The target was the double-stranded DNA deaminase immunity protein of Burkholderia cenocepacia.

Target sequence: MYADDFDGEIEIDEVDSLVEFLSRRPAFDANNFVLTFEESGFPQLNIFAKNDIAVVYYMDIGENFVSKGNSASGGTEKFYENKLGGEVDLSKDCVVSKEQMIEAAKQFFATKQRPEQLTWSEL

Starting nanobody (numbered sequentially, not by an antibody scheme): QLQLVESGGGLVQAGGSLRLSCTASGFRRSNGWFRQGPGKEREFVASILLLDDSTNYADSVKGRFTISRDNAKNTLYLQMNSLKSEDTAVYYCAAVRGGLFTFSPDEEEYDYWGKGTRVTVSS

Here is the predicted structure of the unmutated complex.
Amino acid sequence: MYADDFDGEIEIDEVDSLVEFLSRRPAFDANNFVLTFEESGFPQLNIFAKNDIAVVYYMDIGENFVSKGNSASGGTEKFYENKLGGEVDLSKDCVVSKEQMIEAAKQFFATKQRPEQLTWSEL
Amino acid sequence: QLQLVESGGGLVQAGGSLRLSCTASGFRRSNGWFRQGPGKEREFVASILLLDDSTNYADSVKGRFTISRDNAKNTLYLQMNSLKSEDTAVYYCAAVRGGLFTFSPDEEEYDYWGKGTRVTVSS
């Protein structure tokens, strides 16, 4: 599986390596991950992670989805798109736990399909 | 590994049109065009967001140039209309590690660059 974060591109061939990779926080106690099996870059997971929270995007050609969290409190949470900053304010309604993000990534690694362990909003 | 290949450059008369293409290989998409005129620094032309196709243009090209993307072909386009002699440059496509929500006119934020395609506008 092709993968990328703040520090560059790697290949991931086993689930234990995936879980270790998803724990990395190189800057701002944050990361942005891209996971895909295709040289075209689709379908992909695009993951904003900060501390123990995440927002997960599933992107395919013509079909994009964002994770739906359990909170309805409103407001935004700050994430980072690169190690220089690239600040992004994302709805708290999209926020999931780190554990939910990791389980979704494992399911994507196993199936190459949109993870069913998350609730999704179509974009 | 991401590779960017530009095409569609050439010689065109002032007032004419050209369409540039950039084909990306690898899982990240090209999302920006830059140009370097004779004896000038490389300057921003246009960018497009990966998530929603929102666009940004340099003031010098607004209303004349259109950036677009075909995700099925993994191809970025620049439609250049009403060409002027000052549009004479080598045109580069570029990719940023972010670009889902943020794009920048700053070339320092782009990690990947094509070799360029030459455009010459004759009077």

All structures and effects on binding described here were predicted computationally, and none was measured.

## Trial 1: R28P/R29T

R28P/R29T ranked about level with the starting design and was not kept. Binder Arg28 had formed a salt bridge with target Asp4, whereas proline lay against target Gly41, Phe42 and Gln44. Binder Arg29 had hydrogen-bonded to the backbone of target Ser40 and leaned on Phe42, but threonine found no lasting partner. New contacts, including a backbone hydrogen bond between binder Gly26 and target Gly41, may have offset the losses.

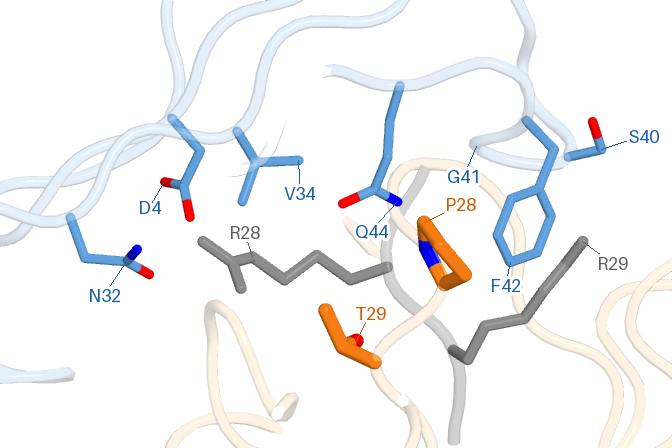
R28P/R29T near target Asp4, Ser40, Phe42 and Gln44, with old side chains in gray, new ones in orange and target residues in blue. Here and below, any dashes link polar atoms that lie close in one sampled model; a bond that most other predictions lack is treated as absent in the text.

## Trial 2: R29I

R29I left the ranking essentially unchanged, so the starting design remained the current lead. Isoleucine preserved the contact with target Phe42, but its hydrocarbon side chain could not replace arginine's hydrogen bond to the Ser40 backbone. That bond appeared dispensable in this setting.

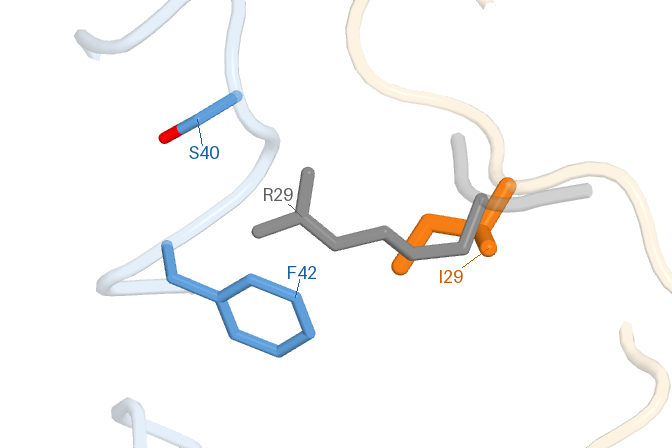
R29I beside target Ser40 and Phe42.

## Trial 3: F27E/R28S

F27E/R28S was expected neither to help nor to hurt, and was set aside. Binder Phe27 had covered a patch formed by target Tyr2, Asp4, Glu9, Val34 and Thr36. Glutamate occupied the same patch and hydrogen-bonded to the target's Ala3 backbone, perhaps compensating for putting a negative charge near Asp4 and Glu9. Binder Ser28 replaced the salt bridge to target Asp4 with a hydrogen bond.

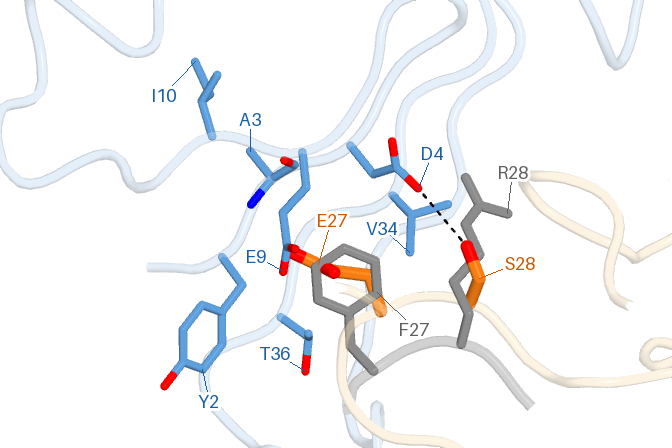
F27E/R28S with target Tyr2, Ala3, Asp4, Glu9, Val34 and Thr36.

## Trial 4: R29L

R29L tied roughly with the current lead and did not replace it. Leucine gave up arginine's contacts with target Ser40 and Phe42 and settled against target Val34. As with isoleucine, removing the positive charge carried no evident cost, suggesting a tolerant position.

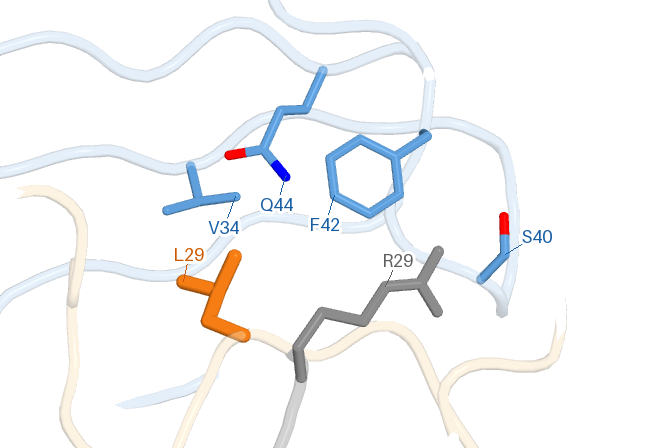
R29L among target Val34, Ser40, Phe42 and Gln44.

## Trial 5: F101L

F101L ranked better and became the current lead. Binder Phe101, in CDR3, had sat against a largely hydrophobic surface made of target Phe48, Tyr57, Val88 and Leu90. Leucine no longer reached Leu90 but retained the others, along with the backbone hydrogen bond to target Glu81.

Elsewhere, binder Leu51 picked up target Asn64 and Leu123, and binder Glu109 hydrogen-bonded to target Asn82. The smaller side chain may have let neighboring loops settle closer while still satisfying the nonpolar surface.

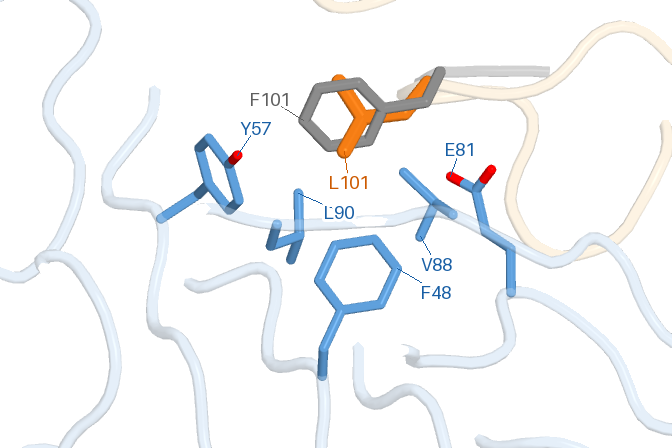
F101L with target Phe48, Tyr57, Glu81, Val88 and Leu90.

## Trial 6: G98R

G98R was expected to hurt and was dropped. Binder Gly98 had only grazed target Asn32 and Glu81. Arginine formed a salt bridge with target Asp4 and hydrogen bonds to the Asp5 and Glu81 backbones, which looked attractive on an acidic surface. However, the nanobody shifted, and its Phe27 lost target Tyr2, Asp4 and Glu9. Making room for arginine probably cost more than the new bonds returned.

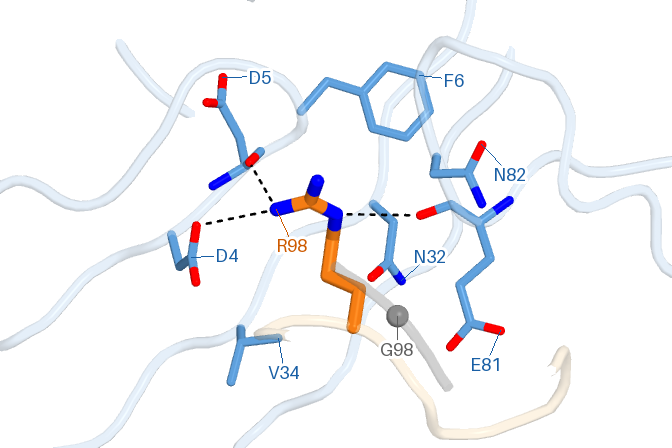
G98R with target Asp4, Asp5, Phe6, Asn32 and Glu81.

## Trial 7: T102G

With T102G the design ranked worse, so threonine stayed. Binder Thr102 had hydrogen-bonded to target Glu81 through both backbone and side chain, and had touched target Gly86. Glycine preserved only the backbone bond. Losing the side chain, and with it some restraint on the loop, was a plausible cause.

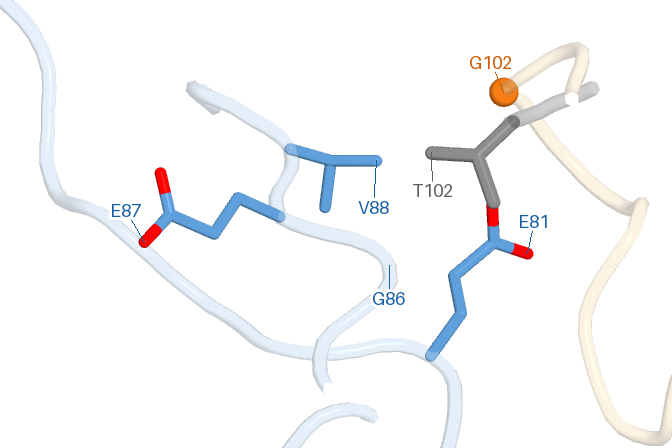
T102G near target Glu81, Gly86, Glu87 and Val88.

## Trial 8: R29N/S104Y

R29N/S104Y was expected to help, and both mutations joined F101L in the current lead. Binder Ser104 had made no consistent contact, while the longer tyrosine hydrogen-bonded to target Glu81 and rested on Gly86. Binder Asn29 merely brushed target Ser40, Phe42 and Gln44, giving up arginine's firmer contacts.

Nearby, binder Arg97 gained hydrogen bonds to target Asp5 and Asn82, although binder Thr102 lost its side-chain bond to Glu81. The contacts pointed toward the tyrosine, but neither mutation was tested alone, so the credit remained with the pair.

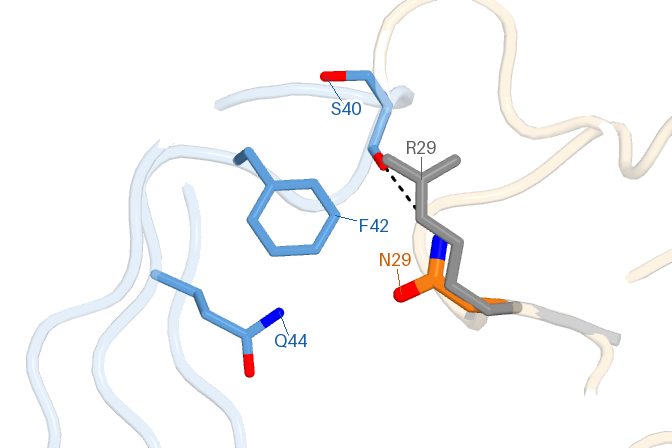
The R29N mutation beside target Ser40, Phe42 and Gln44.

## Trial 9: G98R/T102G

G98R/T102G ranked far worse than the current lead and was discarded. Binder Arg98 again paired with target Asp4, and binder Phe27 again came away from target Tyr2, Asp4 and Glu9. Glycine at binder position 102 also removed threonine's hydrogen bond to the target's Glu87 backbone. Each mutation had ranked worse separately, and neither rescued the other.

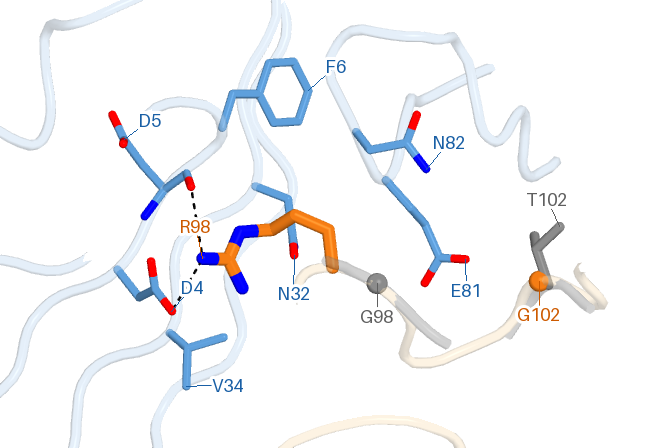
G98R/T102G with target Asp4, Asp5, Phe6, Glu81 and Asn82.

## Trial 10: G98R/D106E

G98R/D106E was expected to hurt badly and was not carried forward. Neither aspartate nor glutamate at binder position 106 engaged the target consistently. Binder Arg98 made its salt bridge to target Asp4, the binding orientation changed, and binder Phe27 lost the same partners as before. Arginine was the likelier culprit given its behavior alone, though a contribution from D106E could not be excluded.

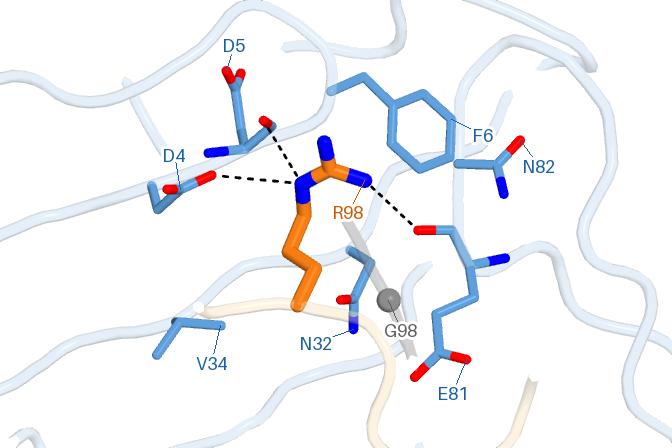
The G98R mutation among target Asp4, Asp5, Asn32 and Glu81.

## Trial 11: G99H

G99H ranked slightly worse, and glycine was retained. Both residues hydrogen-bonded to target Glu81 through the backbone, so the imidazole added no contact of its own. Binder Arg97 meanwhile lost its interactions with target Asp5, Phe6 and Asn82, suggesting that the extra bulk mildly disturbed the loop.

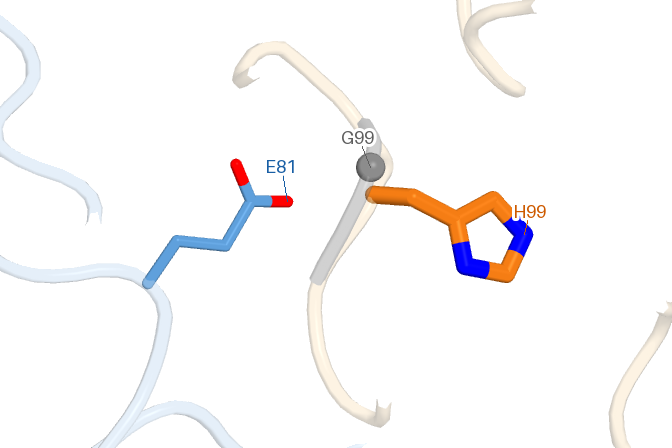
G99H next to target Glu81.

## Trial 12: N29H

N29H ranked slightly better and was added to the current lead. Where asparagine had only skimmed the surface, histidine hydrogen-bonded to the backbone of target Ser40 and lay against Phe42, as the original arginine had. A ring that can donate a hydrogen bond plausibly suited those partners. Any benefit was probably modest, since earlier variants had surrendered these contacts without penalty.

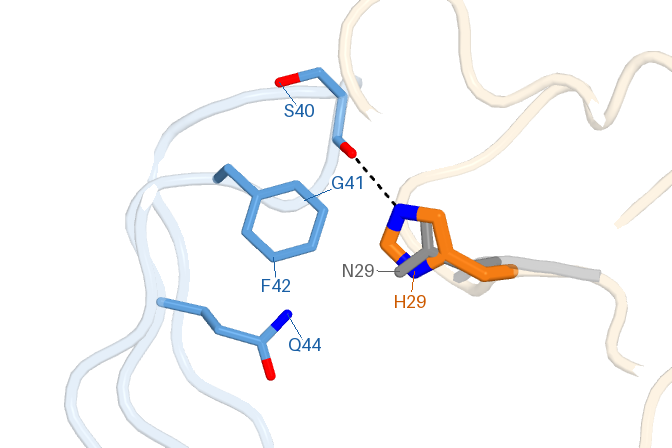
N29H with target Ser40, Gly41, Phe42 and Gln44.

## Trial 13: F27L

F27L was expected to hurt, leaving the current lead unchanged. Binder Phe27 had spanned target Tyr2, Asp4, Glu9, Val34, Thr36 and Glu39, with a main-chain hydrogen bond to Glu39. Leucine left that patch and made only a main-chain bond to target Ser40. Binder Arg28 also lost its salt bridge to target Asp4. Since glutamate had been tolerated here alongside R28S, staying on the patch seemed to matter more than hydrophobicity alone.

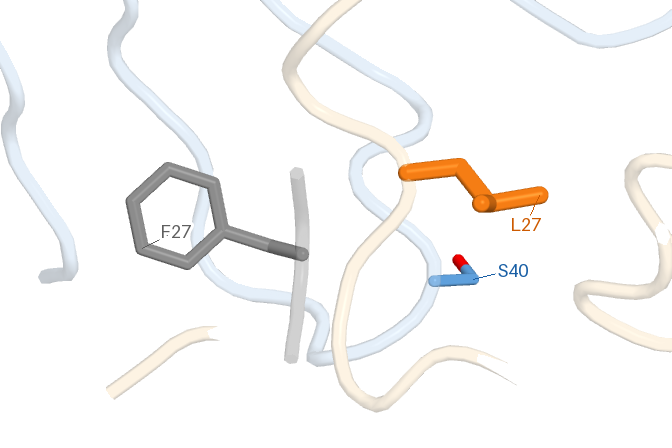
F27L near target Ser40, with the old binder superimposed on the new pose.

## Trial 14: G98S

G98S ranked worse and was rejected. Serine touched target Glu81 and Asn82 and hydrogen-bonded to the Glu81 backbone, more than glycine had done. Yet binder Phe27 again lost target Tyr2, Asp4 and Glu9, while binder residues 25 to 27 formed new backbone bonds with target Glu39 and Ser40. Even a small side chain at position 98 apparently changed how CDR1 was seated.

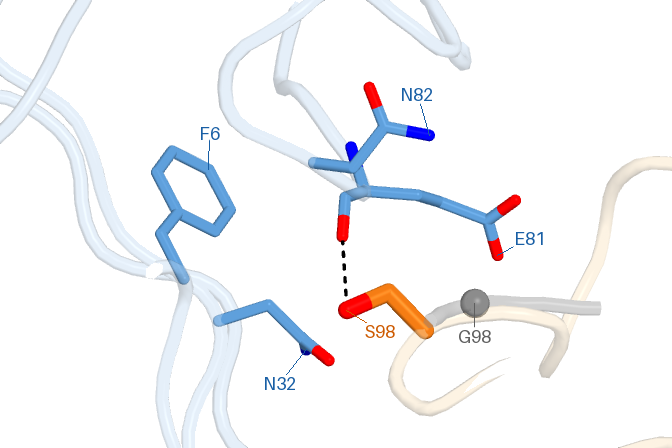
G98S with target Phe6, Asn32, Glu81 and Asn82.

## Trial 15: G26N/G98Y

The G26N/G98Y design ranked far worse and went no further. Binder position 26 stayed at the fringe, near target Glu39. Binder Tyr98 hydrogen-bonded to target Asp4 and Asp5 and pressed against Asn32 and Val34, while binder Leu50 lost target Phe42 and Met59. The result fitted a need for glycine at 98, although the effect of G26N was not separated out.

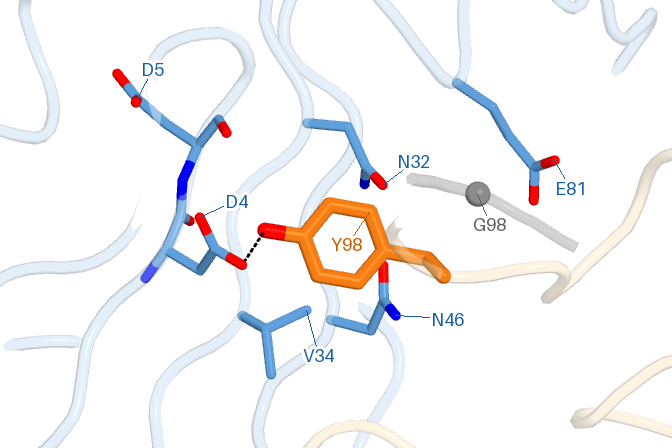
The G98Y mutation with target Asp4, Asp5, Asn32 and Val34.

## Trial 16: F27W/H29W

F27W/H29W made no real difference to the ranking and was not adopted. Binder Trp27 kept all of phenylalanine's contacts and added target Ala3, so the patch apparently had room for a larger ring. Binder Trp29 exchanged histidine's contacts with target Ser40 and Phe42 for Val34 and Gln44. Both changes could have been neutral, or their effects could have cancelled.

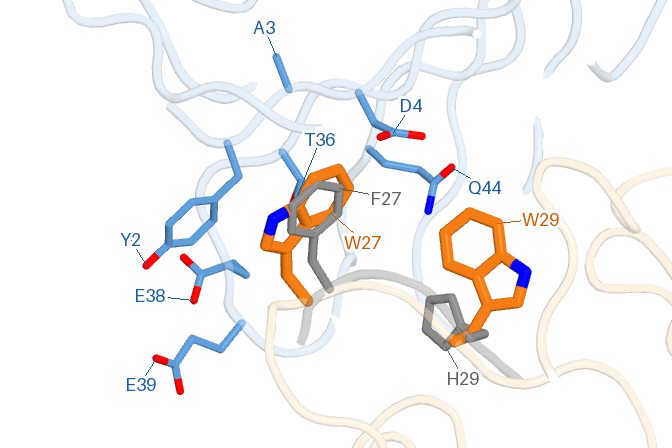
F27W/H29W with target Tyr2, Ala3, Asp4, Thr36, Glu39 and Gln44.

## Trial 17: T102S/Y104P

T102S/Y104P was expected to hurt greatly and was not kept. Binder Ser102 hydrogen-bonded to target Glu81 in place of threonine's bond to the Glu87 backbone. Binder Pro104 lost tyrosine's hydrogen bond to target Glu81 and its contact with Gly86, and made no stable replacement. Removing the tyrosine and constraining the backbone with proline could explain the drop, but the serine's share was unknown.

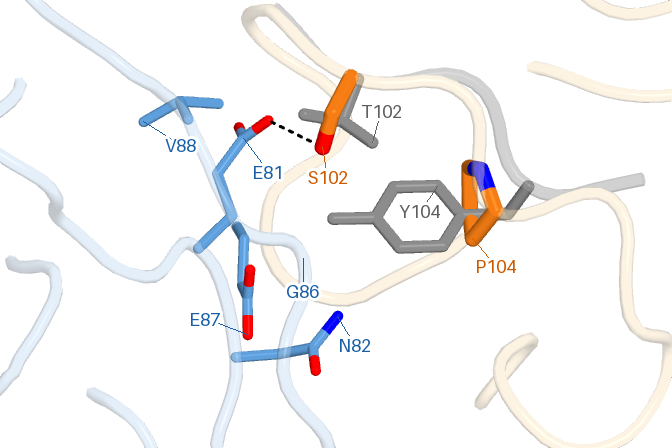
T102S/Y104P near target Glu81, Asn82, Gly86 and Glu87.

## The final design and what the target wants

The best design came from trial 12. It carried R29H/F101L/S104Y and ranked far better than the start, with a confidently predicted interface.

Final sequence: QLQLVESGGGLVQAGGSLRLSCTASGFRHSNGWFRQGPGKEREFVASILLLDDSTNYADSVKGRFTISRDNAKNTLYLQMNSLKSEDTAVYYCAAVRGGLLTFYPDEEEYDYWGKGTRVTVSS

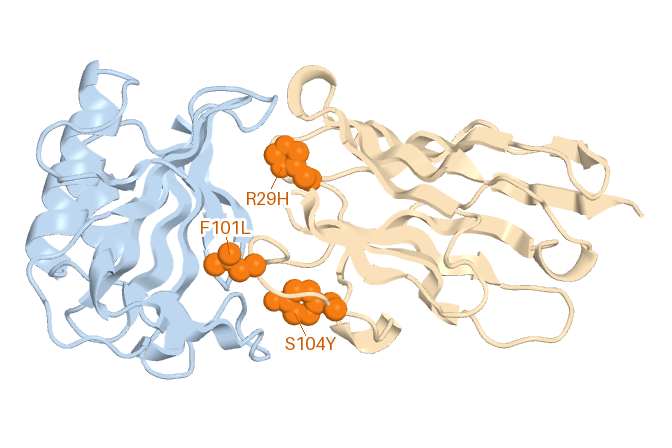
The final complex, with the target in pale blue, the binder in pale orange and side chains that differ from the start as orange spheres.

The predictions favored a CDR3 with nonpolar side chains at 100 and 101, covering target Phe48, Tyr57, Met59 and Val88, with leucine preferred over phenylalanine at 101. The backbone of binder residues 99 to 101 hydrogen-bonded to target Glu81, supported by threonine at 102 and a tyrosine at 104 that was only ever changed in paired mutations. Binder Arg97 supplied a positive charge for target Asp4, and binder Leu50 and Leu51 added nonpolar contact, though these, like Leu100, were never varied.

In CDR1, the favored arrangement kept residue 27 on the target patch around Tyr2, Val34 and Thr36, which an aromatic ring did without bringing like charges together. Binder positions 28 and 29 were permissive, with histidine slightly ahead of asparagine at 29.

The predictions argued against leucine at 27, glycine at 102, the T102S/Y104P pair and, mildly, histidine at 99. Most consistently, they favored leaving binder Gly98 alone: every replacement tried gained local contacts, and every design carrying one ranked worse.